Side-chain edits to a minibinder against MraZ

MraZ is a bacterial transcriptional regulator. The site considered here combines a helical surface, neighboring strands and several loops, with nonpolar side chains lying among charged and polar ones.

The target sequence is: MVKNGVKWSKMDNPSTRSMDADSPSERFYAGEFRHSIDNKNRITIPSRWRRDRPEEFILLPEATHQFLLVMSPKEFAKMSSAAETNQNVSARDRRVFLRQLHSRAQHAGADRQGRLVLPEDLCRKLGLKGEVALVGGQGRFEIWNLQRWKRAHEEETPTYQHVAGVIGL

The starting binder, a helical design of 82 residues, is: GKEELIKLMKEFFLEAMKADPKEAKKIMREAFRILSLYFKKYPDVNKQMNRAFVIFLSVLYLDLSKETAEKIKNKVLEIVNQ

Folding the sequences together gives this model.
Amino acid sequence: MVKNGVKWSKMDNPSTRSMDADSPSERFYAGEFRHSIDNKNRITIPSRWRRDRPEEFILLPEATHQFLLVMSPKEFAKMSSAAETNQNVSARDRRVFLRQLHSRAQHAGADRQGRLVLPEDLCRKLGLKGEVALVGGQGRFEIWNLQRWKRAHEEETPTYQHVAGVIGL
Amino acid sequence: GKEELIKLMKEFFLEAMKADPKEAKKIMREAFRILSLYFKKYPDVNKQMNRAFVIFLSVLYLDLSKETAEKIKNKVLEIVNQ
């Protein structure tokens, strides 16, 4: 409770409750796109990937700094929980991993126009400037330096083709 | 001020911990809207509250036992009170 005249959003506003009734399934981000990062470090999330309202994301640099993971909060929670309960990793290594995971992750919101502001330090570390690749996935998408993505795509194509042959695709 | 922002964010977390998950998500969305107004002025508060929030996400989005949820909530409060 705050008594100093600071105005708070009320928890008991019935109109607010009635406006957010859906609980969507985990998102699948289909496809791949090129976009430019503007001079304010913003990218526009493709219209196919957007909801009709502002969305919240968790940003996580990939462990080897090849790309930025953009995750739904639910996907992040699942990953964090799975790591905490994983019995194939020592308790010490789980603790270290979780400390690093929580330190590296950042909240970010997209506005109604689907613009997402990327932290400058992450852009610098990951080489995210000018053109980037937005690469889809289940519950998350990735933002890559464009040239790094082109190289990864070429290097990964043989593995994709091999597995596609194995599963009859 | 900085101390007032920290106190405000703590109150948001405490309020969210009392609410059901749907309402708690709304509370935290508003909390981070307000925090975003101070990102440049108080970057250490921003880092502190982001760390607390990403840990709290398990309570918001997963079906946890009462014991596990309380353990996580206590950890969140430890971070917010630093």
């Amino acid at each position: 409770m705050v008594k100093n005249g600071v105005k708070w959003s009320k928890m008991d506003n019935p109109s607010t409750r009635s406006m957010d009734a859906d609980s969507p399934s985990e998102r699948f981000y289909a496809g791949e796109f090129r976009h430019s990062i503007d001079n304010k470090n913003r990218i526009t999330i493709p219209s196919r990937w957007r909801r009709d309202r502002p969305e919240e994301f968790i940003l996580l640099p990939e462990a080897t700094h090849q790309f930025l993971l953009v995750m739904s909060p639910k996907e992040f929670a699942k990953m964090s929980s799975a790591a905490e309960t994983n019995q194939n990793v020592s308790a010490r290594d789980r603790r270290v991993f979780l400390r690093q995971l929580h330190s590296r992750a950042q909240h970010a919101g997209a506005d109604r126009q689907g613009r997402l502001v990327l932290p400058e330090d992450l852009c610098r570390k990951l080489g995210l400037k000018g053109e980037v690749a937005l690469v889809g996935g289940q519950g998350r998408f990735e933002i890559w330096n464009l040239q790094r993505w082109k190289r990864a795509h070429e290097e990964e194509t043989p593995t994709y083709q091999h597995v596609a042959g194995v599963i009859g695709l | 001020g900085k101390e007032e922002l920290i106190k405000l964010m703590k109150e948001f977390f405490l309020e969210a911990m009392k609410a059901d998950p749907k309402e708690a998500k709304k509370i935290m969305r508003e909390a981070f809207r307000i925090l975003s107004l101070y990102f440049k002025k108080y970057p250490d508060v921003n880092k502190q509250m982001n760390r607390a929030f990403v840990i709290f996400l398990s309570v918001l989005y997963l079906d946890l036992s009462k014991e596990t949820a309380e353990k996580i909530k206590n950890k969140v409060l430890e971070i917010v009170n630093q």

On the target, P73, K74, F76, A77, K78 and H102 lie in helices, while E56, I58, Q106 and H107 lie in strands. Each round edits the best binder so far, called the baseline, and is judged against it. All structures and outcomes are computed, so each effect reflects a comparison of predicted complexes rather than a measurement.

Round 1 makes the edits L8Y/R51P. Binder L8, in helix 1, has no lasting contact with the target, and R51, in helix 3, only grazes target H102. The pair ranks far worse, and the variant cannot be placed reliably on MraZ. Proline lacks the backbone hydrogen that a helix uses for bonding, so it may distort helix 3, although the larger ring at position 8 could also be responsible.

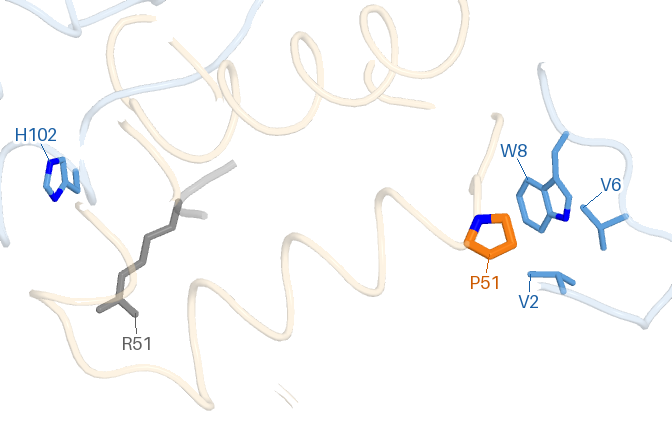
R51P is laid onto the earlier design's pose near target V2, V6, W8 and H102, with the old side chain gray, the new one orange and the target's residues blue. These views use one predicted model apiece and draw its polar contacts as dashes; the discussion ignores those that don't recur across predictions.

Round 2 tests E11R/E30L, replacing glutamates in helices 1 and 2 that have no steady partner on the target. The predicted effect is strongly negative, and no dependable binding arrangement emerges. Lost contacts do not explain this. The edits make the binder more positive, which might disturb its fold or its approach to the target.

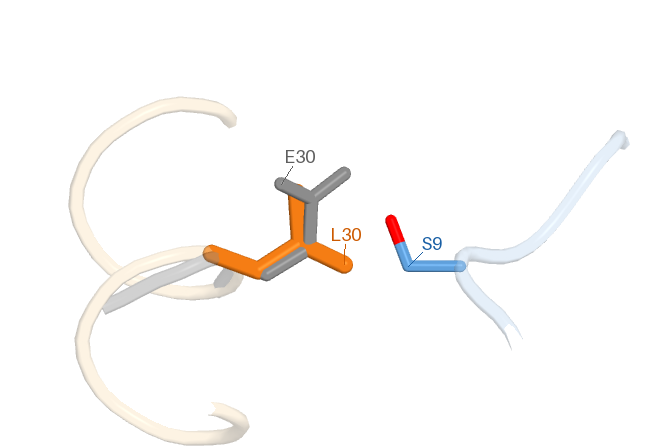
E30L is shown on the earlier design's pose with target S9.

Round 3 combines F32L/R51L. Binder F32, in helix 2, rests against target H107, while R51 brushes target H102. The combination is computed to be very unfavorable and leaves the binder's placement uncertain. A shorter, branched leucine may cover H107 poorly, but its effect cannot be separated from the loss of the arginine.

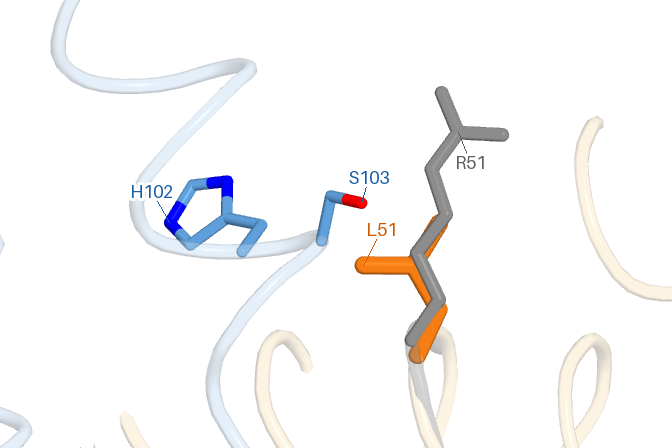
R51L is overlaid on the earlier design's pose beside target H102 and S103.

Round 4 introduces E15K/L62K. Binder E15, in helix 1, makes no regular target contact, whereas L62, in the loop after helix 3, lies against target A77 and K78. This variant ranks much worse, with no trustworthy position on the target. Leucine can pack with alanine and the hydrocarbon stem of lysine, while a new lysine would bring positive charge close to target K78. That repulsion is a plausible cause, though E15K may contribute.

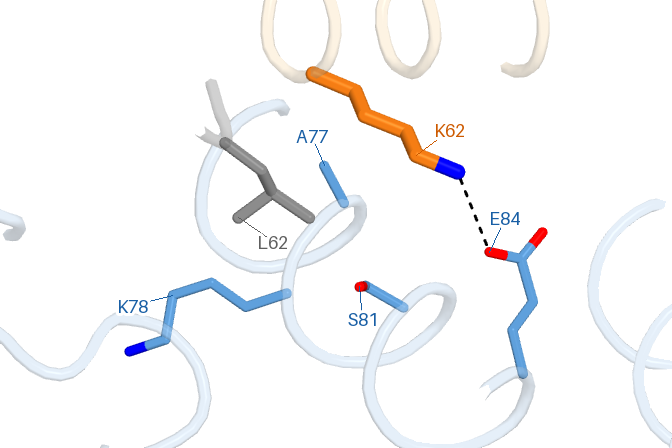
L62K is shown with target A77, K78, S81 and E84.

Round 5 applies E23W/F53N. Binder E23, in helix 2, has no consistent partner, and F53, in helix 3, leans on target H107. The predicted effect is large and negative, and the geometry of the complex becomes uncertain. Small, polar asparagine probably cannot replace the packing surface of an aromatic ring, although the added tryptophan may also interfere.

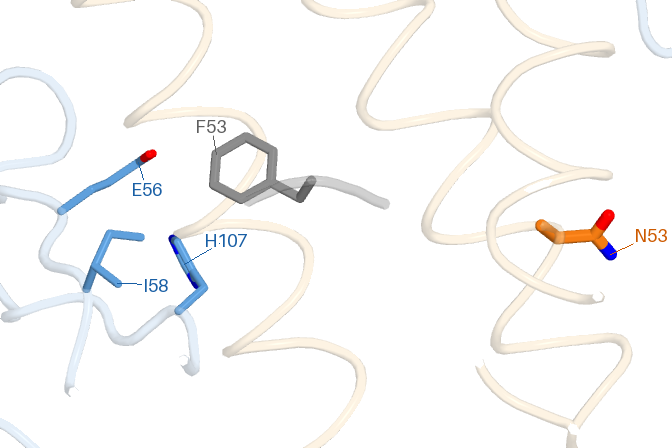
F53N is placed on the earlier design's pose near target E56, I58 and H107.

Round 6 tries K22Y/F53N. Binder K22, in helix 2, forms a salt bridge with target D20, and F53 meets target H107 as before. The pair is computed to be highly unfavorable, again without a reliable placement. Two poor results sharing F53N cast suspicion on that edit, but neither isolates it, and this variant also removes the charge needed for the salt bridge. The starting design remains the baseline.

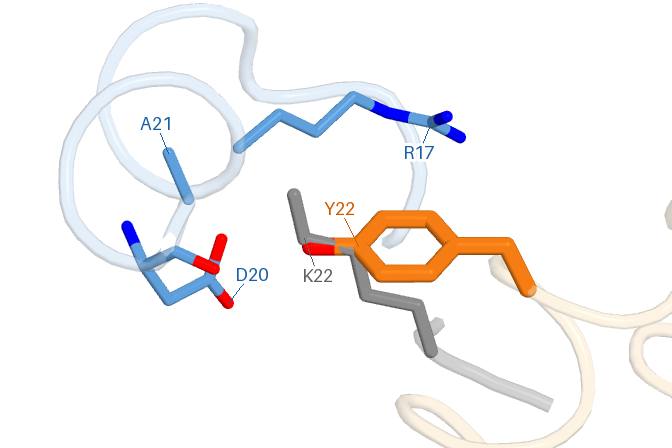
K22Y is laid onto the earlier design's pose with target R17, D20 and A21.

Round 7 makes the edits K25R/F53Y. Binder K25, in helix 2, has no lasting target contact, and F53 lies against target H107. The variant ranks far better and becomes the baseline. The binder shifts on the target, and Y53 keeps the H107 contact while packing against target I58 and forming a hydrogen bond to target E56. Tyrosine seems suited to this mixed surface because it offers both a ring for packing and a hydroxyl for the carboxylate. R25 finds no steady partner, so the contacts point toward Y53, though the two edits are not tested apart.

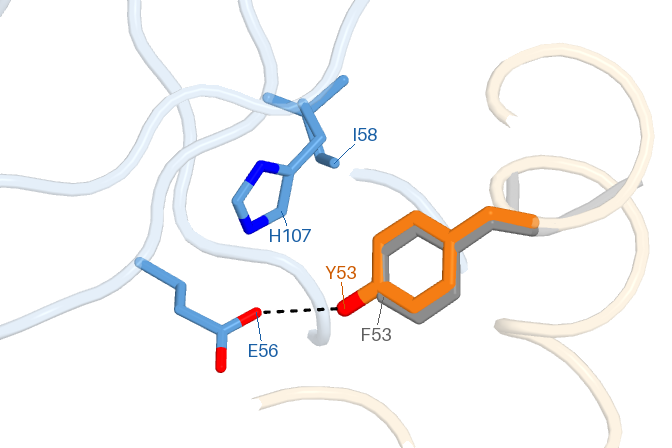
F53Y is shown among target E56, I58 and H107.

Round 8 tests N50L/L62D. Binder N50, in helix 3, touches target Q106 and hydrogen-bonds to the backbone of target H107, while L62 covers target A77 and K78. The predicted effect is strongly negative, and no convincing complex forms. Leucine's side chain cannot make the hydrogen bond, and aspartate offers little nonpolar surface, so either loss could matter. Both charges have now fared badly at position 62, which suggests a preference for hydrophobic packing, although each came with a second edit.

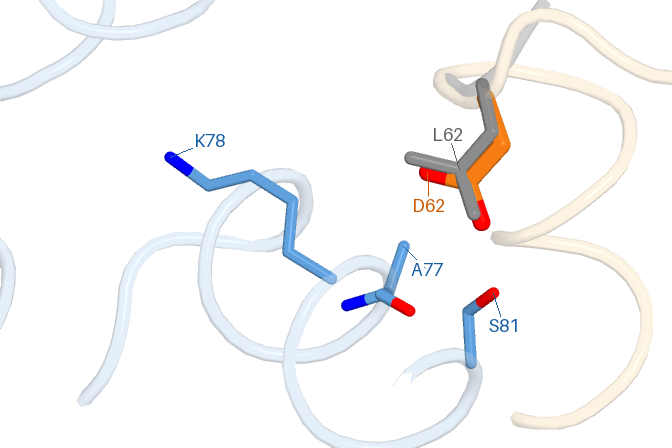
L62D is overlaid on the earlier design's pose beside target A77, K78 and S81.

Round 9 makes the single edit F32M, replacing the helix 2 ring that rests on target H107. It is computed to be favorable and is carried into the baseline. M32 still contacts H107, and the binder settles into a different position. The flexible, unbranched methionine may fit more easily around a histidine that binder Y53 also touches. Leucine lacks that reach, though its earlier test involved another edit and another baseline.

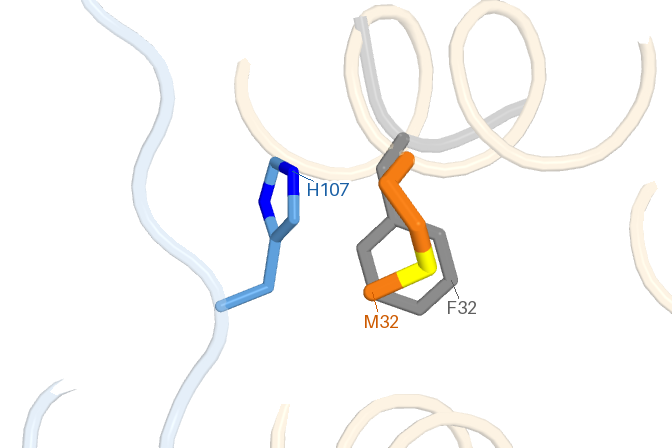
F32M is shown with target H107, the old binder laid onto the new pose.

Round 10 combines F12A/K47M. Binder F12, in helix 1, has no regular target contact, and K47, in helix 3, just reaches target S103. The pair ranks worse and is set aside. The binder moves, and neither new residue holds a contact with the target. Removing a large ring may loosen the binder's own packing, or the lysine's charge may matter, but the contacts leave the cause open.

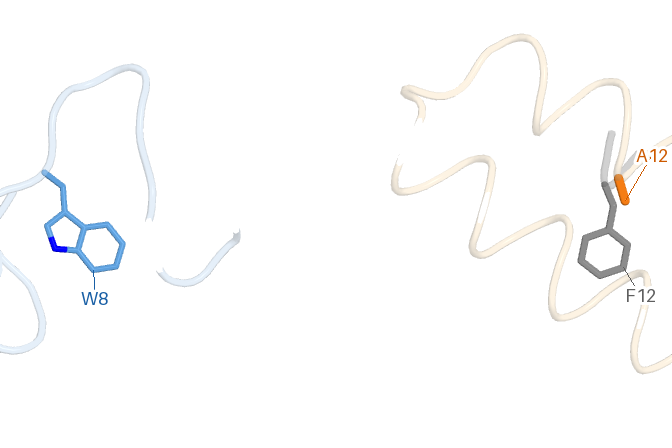
F12A is shown with target W8.

Round 11 introduces E4R, near the start of helix 1, where the glutamate has no steady target partner. The ranking is essentially unchanged, and the baseline keeps E4. R4 likewise makes no lasting contact, although binder N50 gains packing against target Q106. This position appears to tolerate either charge.

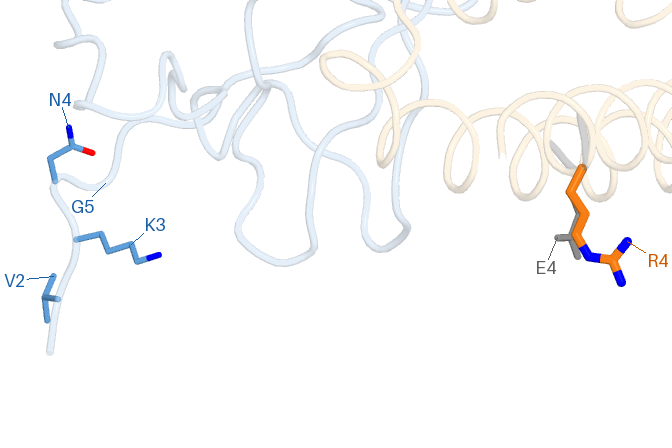
E4R is shown with target V2, K3, N4 and G5.

Round 12 applies R29H/R51T. Binder R29, in helix 2, packs against target E56 and forms a salt bridge with it, while R51 now rests on target H102. The predicted effect is negative, so neither edit is kept. In a shifted complex, H29 still lies against E56 but makes a hydrogen bond in place of the salt bridge, and T51 only skims H102. Binder N50 picks up contact with target Q106, apparently too little to offset the lost reach and charge of the two arginines.

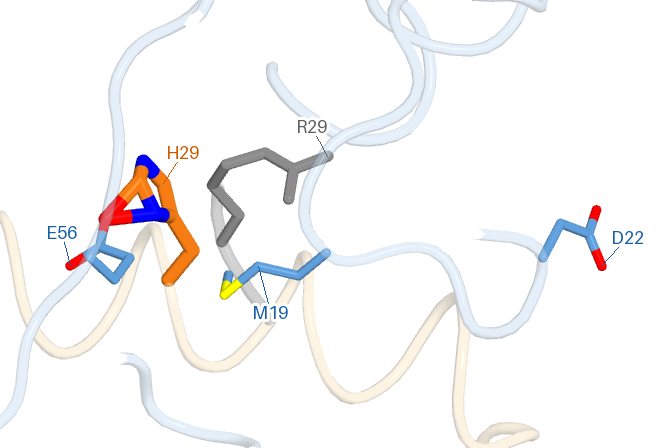
R29H is shown with target M19, D22 and E56.

Round 13 tries L8A/F39E, at positions in helices 1 and 2 that have no consistent contact with the target. The pair is computed to be about neutral, and the baseline stands. A8 remains without a partner, and E39 only grazes target P119. Neither large hydrophobic side chain seems necessary for the predicted interface.

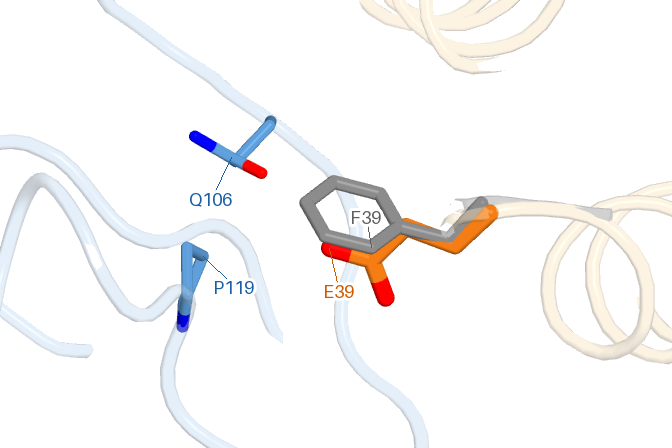
F39E is shown with target Q106 and P119.

Round 14 makes two edits in helix 3, N46W/S58P. Binder N46 has no steady target contact, and S58 lightly brushes target A77. The variant ranks better and becomes the baseline. W46 lies against target Q106, P58 packs with A77, and binder N50 gains a hydrogen bond to the backbone of target A105. Added nonpolar contact at both ends of the helix is a likely reason, but neither edit can be credited alone. Proline may be tolerated here because position 58 is nearer the helix's end than position 51.

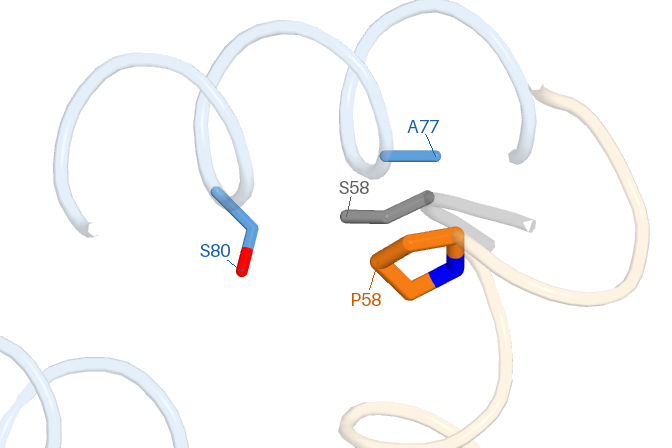
S58P is shown beside target A77 and S80.

Round 15 tests K22M. In the current complex, binder K22 lies against target K7 and no longer pairs with target D20. The predicted effect is negligible, and lysine stays in the baseline. M22 makes no lasting target contact, which suggests that the packing against K7 is worth little.

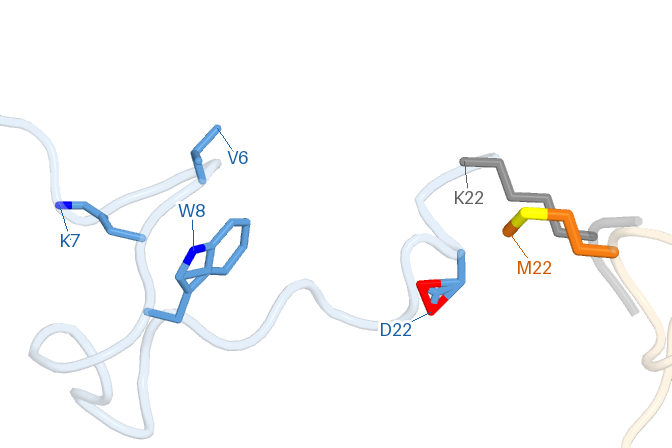
K22M is shown with target V6, K7, W8 and D22.

Round 16 combines R29K/R51D. Binder R29 now packs against target E56 close to the like charge of target R53, and R51 makes only slight contact with target H102. The pair is computed to be unfavorable and is not retained. The binder shifts, and K29 keeps both neighbors while adding a hydrogen bond to the backbone of target P54. D51 still just reaches H102. These contacts do not explain the decline, which might reflect the charge reversal at position 51, aspartate's weak preference for helices, or the loss of arginine's broad tip at position 29.

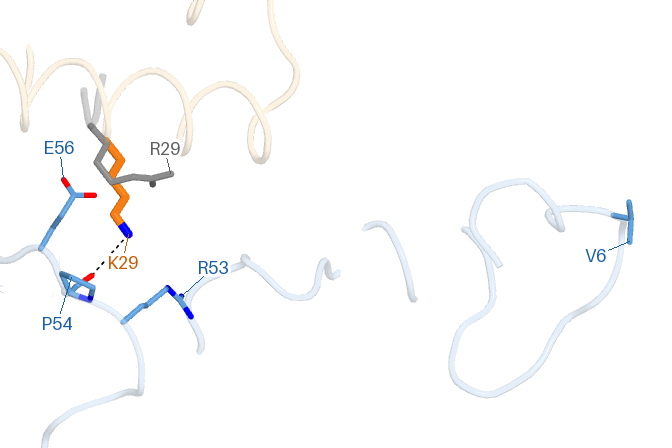
R29K is shown with target V6, R53, P54 and E56.

The best design overall is the round 14 variant, which carries K25R/F32M/N46W/F53Y/S58P. It ranks far better than the start, and its interface is predicted with confidence.

Its sequence is: GKEELIKLMKEFFLEAMKADPKEARKIMREAMRILSLYFKKYPDVWKQMNRAYVIFLPVLYLDLSKETAEKIKNKVLEIVNQ

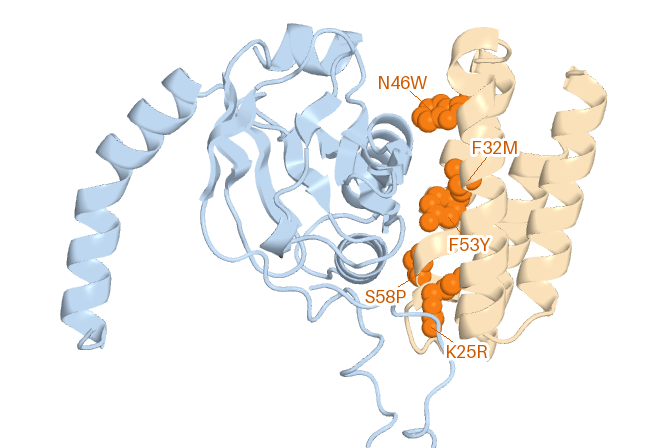
The whole final complex shows the target in pale blue and the binder in pale orange, with side chains that differ from the start as orange spheres.

Against MraZ, the predictions favor a binder that presents a mostly nonpolar face of helix 3. Binder V54 meets target F76, H102 and A105, binder I55 meets target H102, and binder L57 meets target I58, P73 and F76. Binder Y61 extends this surface over target P24, P73 and K74. These four positions are never varied, so their importance is inferred from contacts alone. Beside them, the favored design places nonpolar P58 and L62 against the target's A77 and K78 patch.

Along the target's strands, the predictions favor packing combined with hydrogen bonds. The binder supplies tyrosine at 53 for target E56 and H107, asparagine at 50 for the target backbone, a broad ring at 46 for target Q106, and flexible methionine at 32 for H107. Of these, only the methionine's benefit is shown by a single edit.

The predictions also favor keeping the binder's arginines at 29 and 51, and avoiding a charge at 62, a small polar residue at 53, a nonpolar one at 50 or a proline at 51. Each of those cautions rests on paired edits. Positions outside the interface need care too, since edits at 4 and 39 are tolerated while E11R/E30L is computed to be very unfavorable.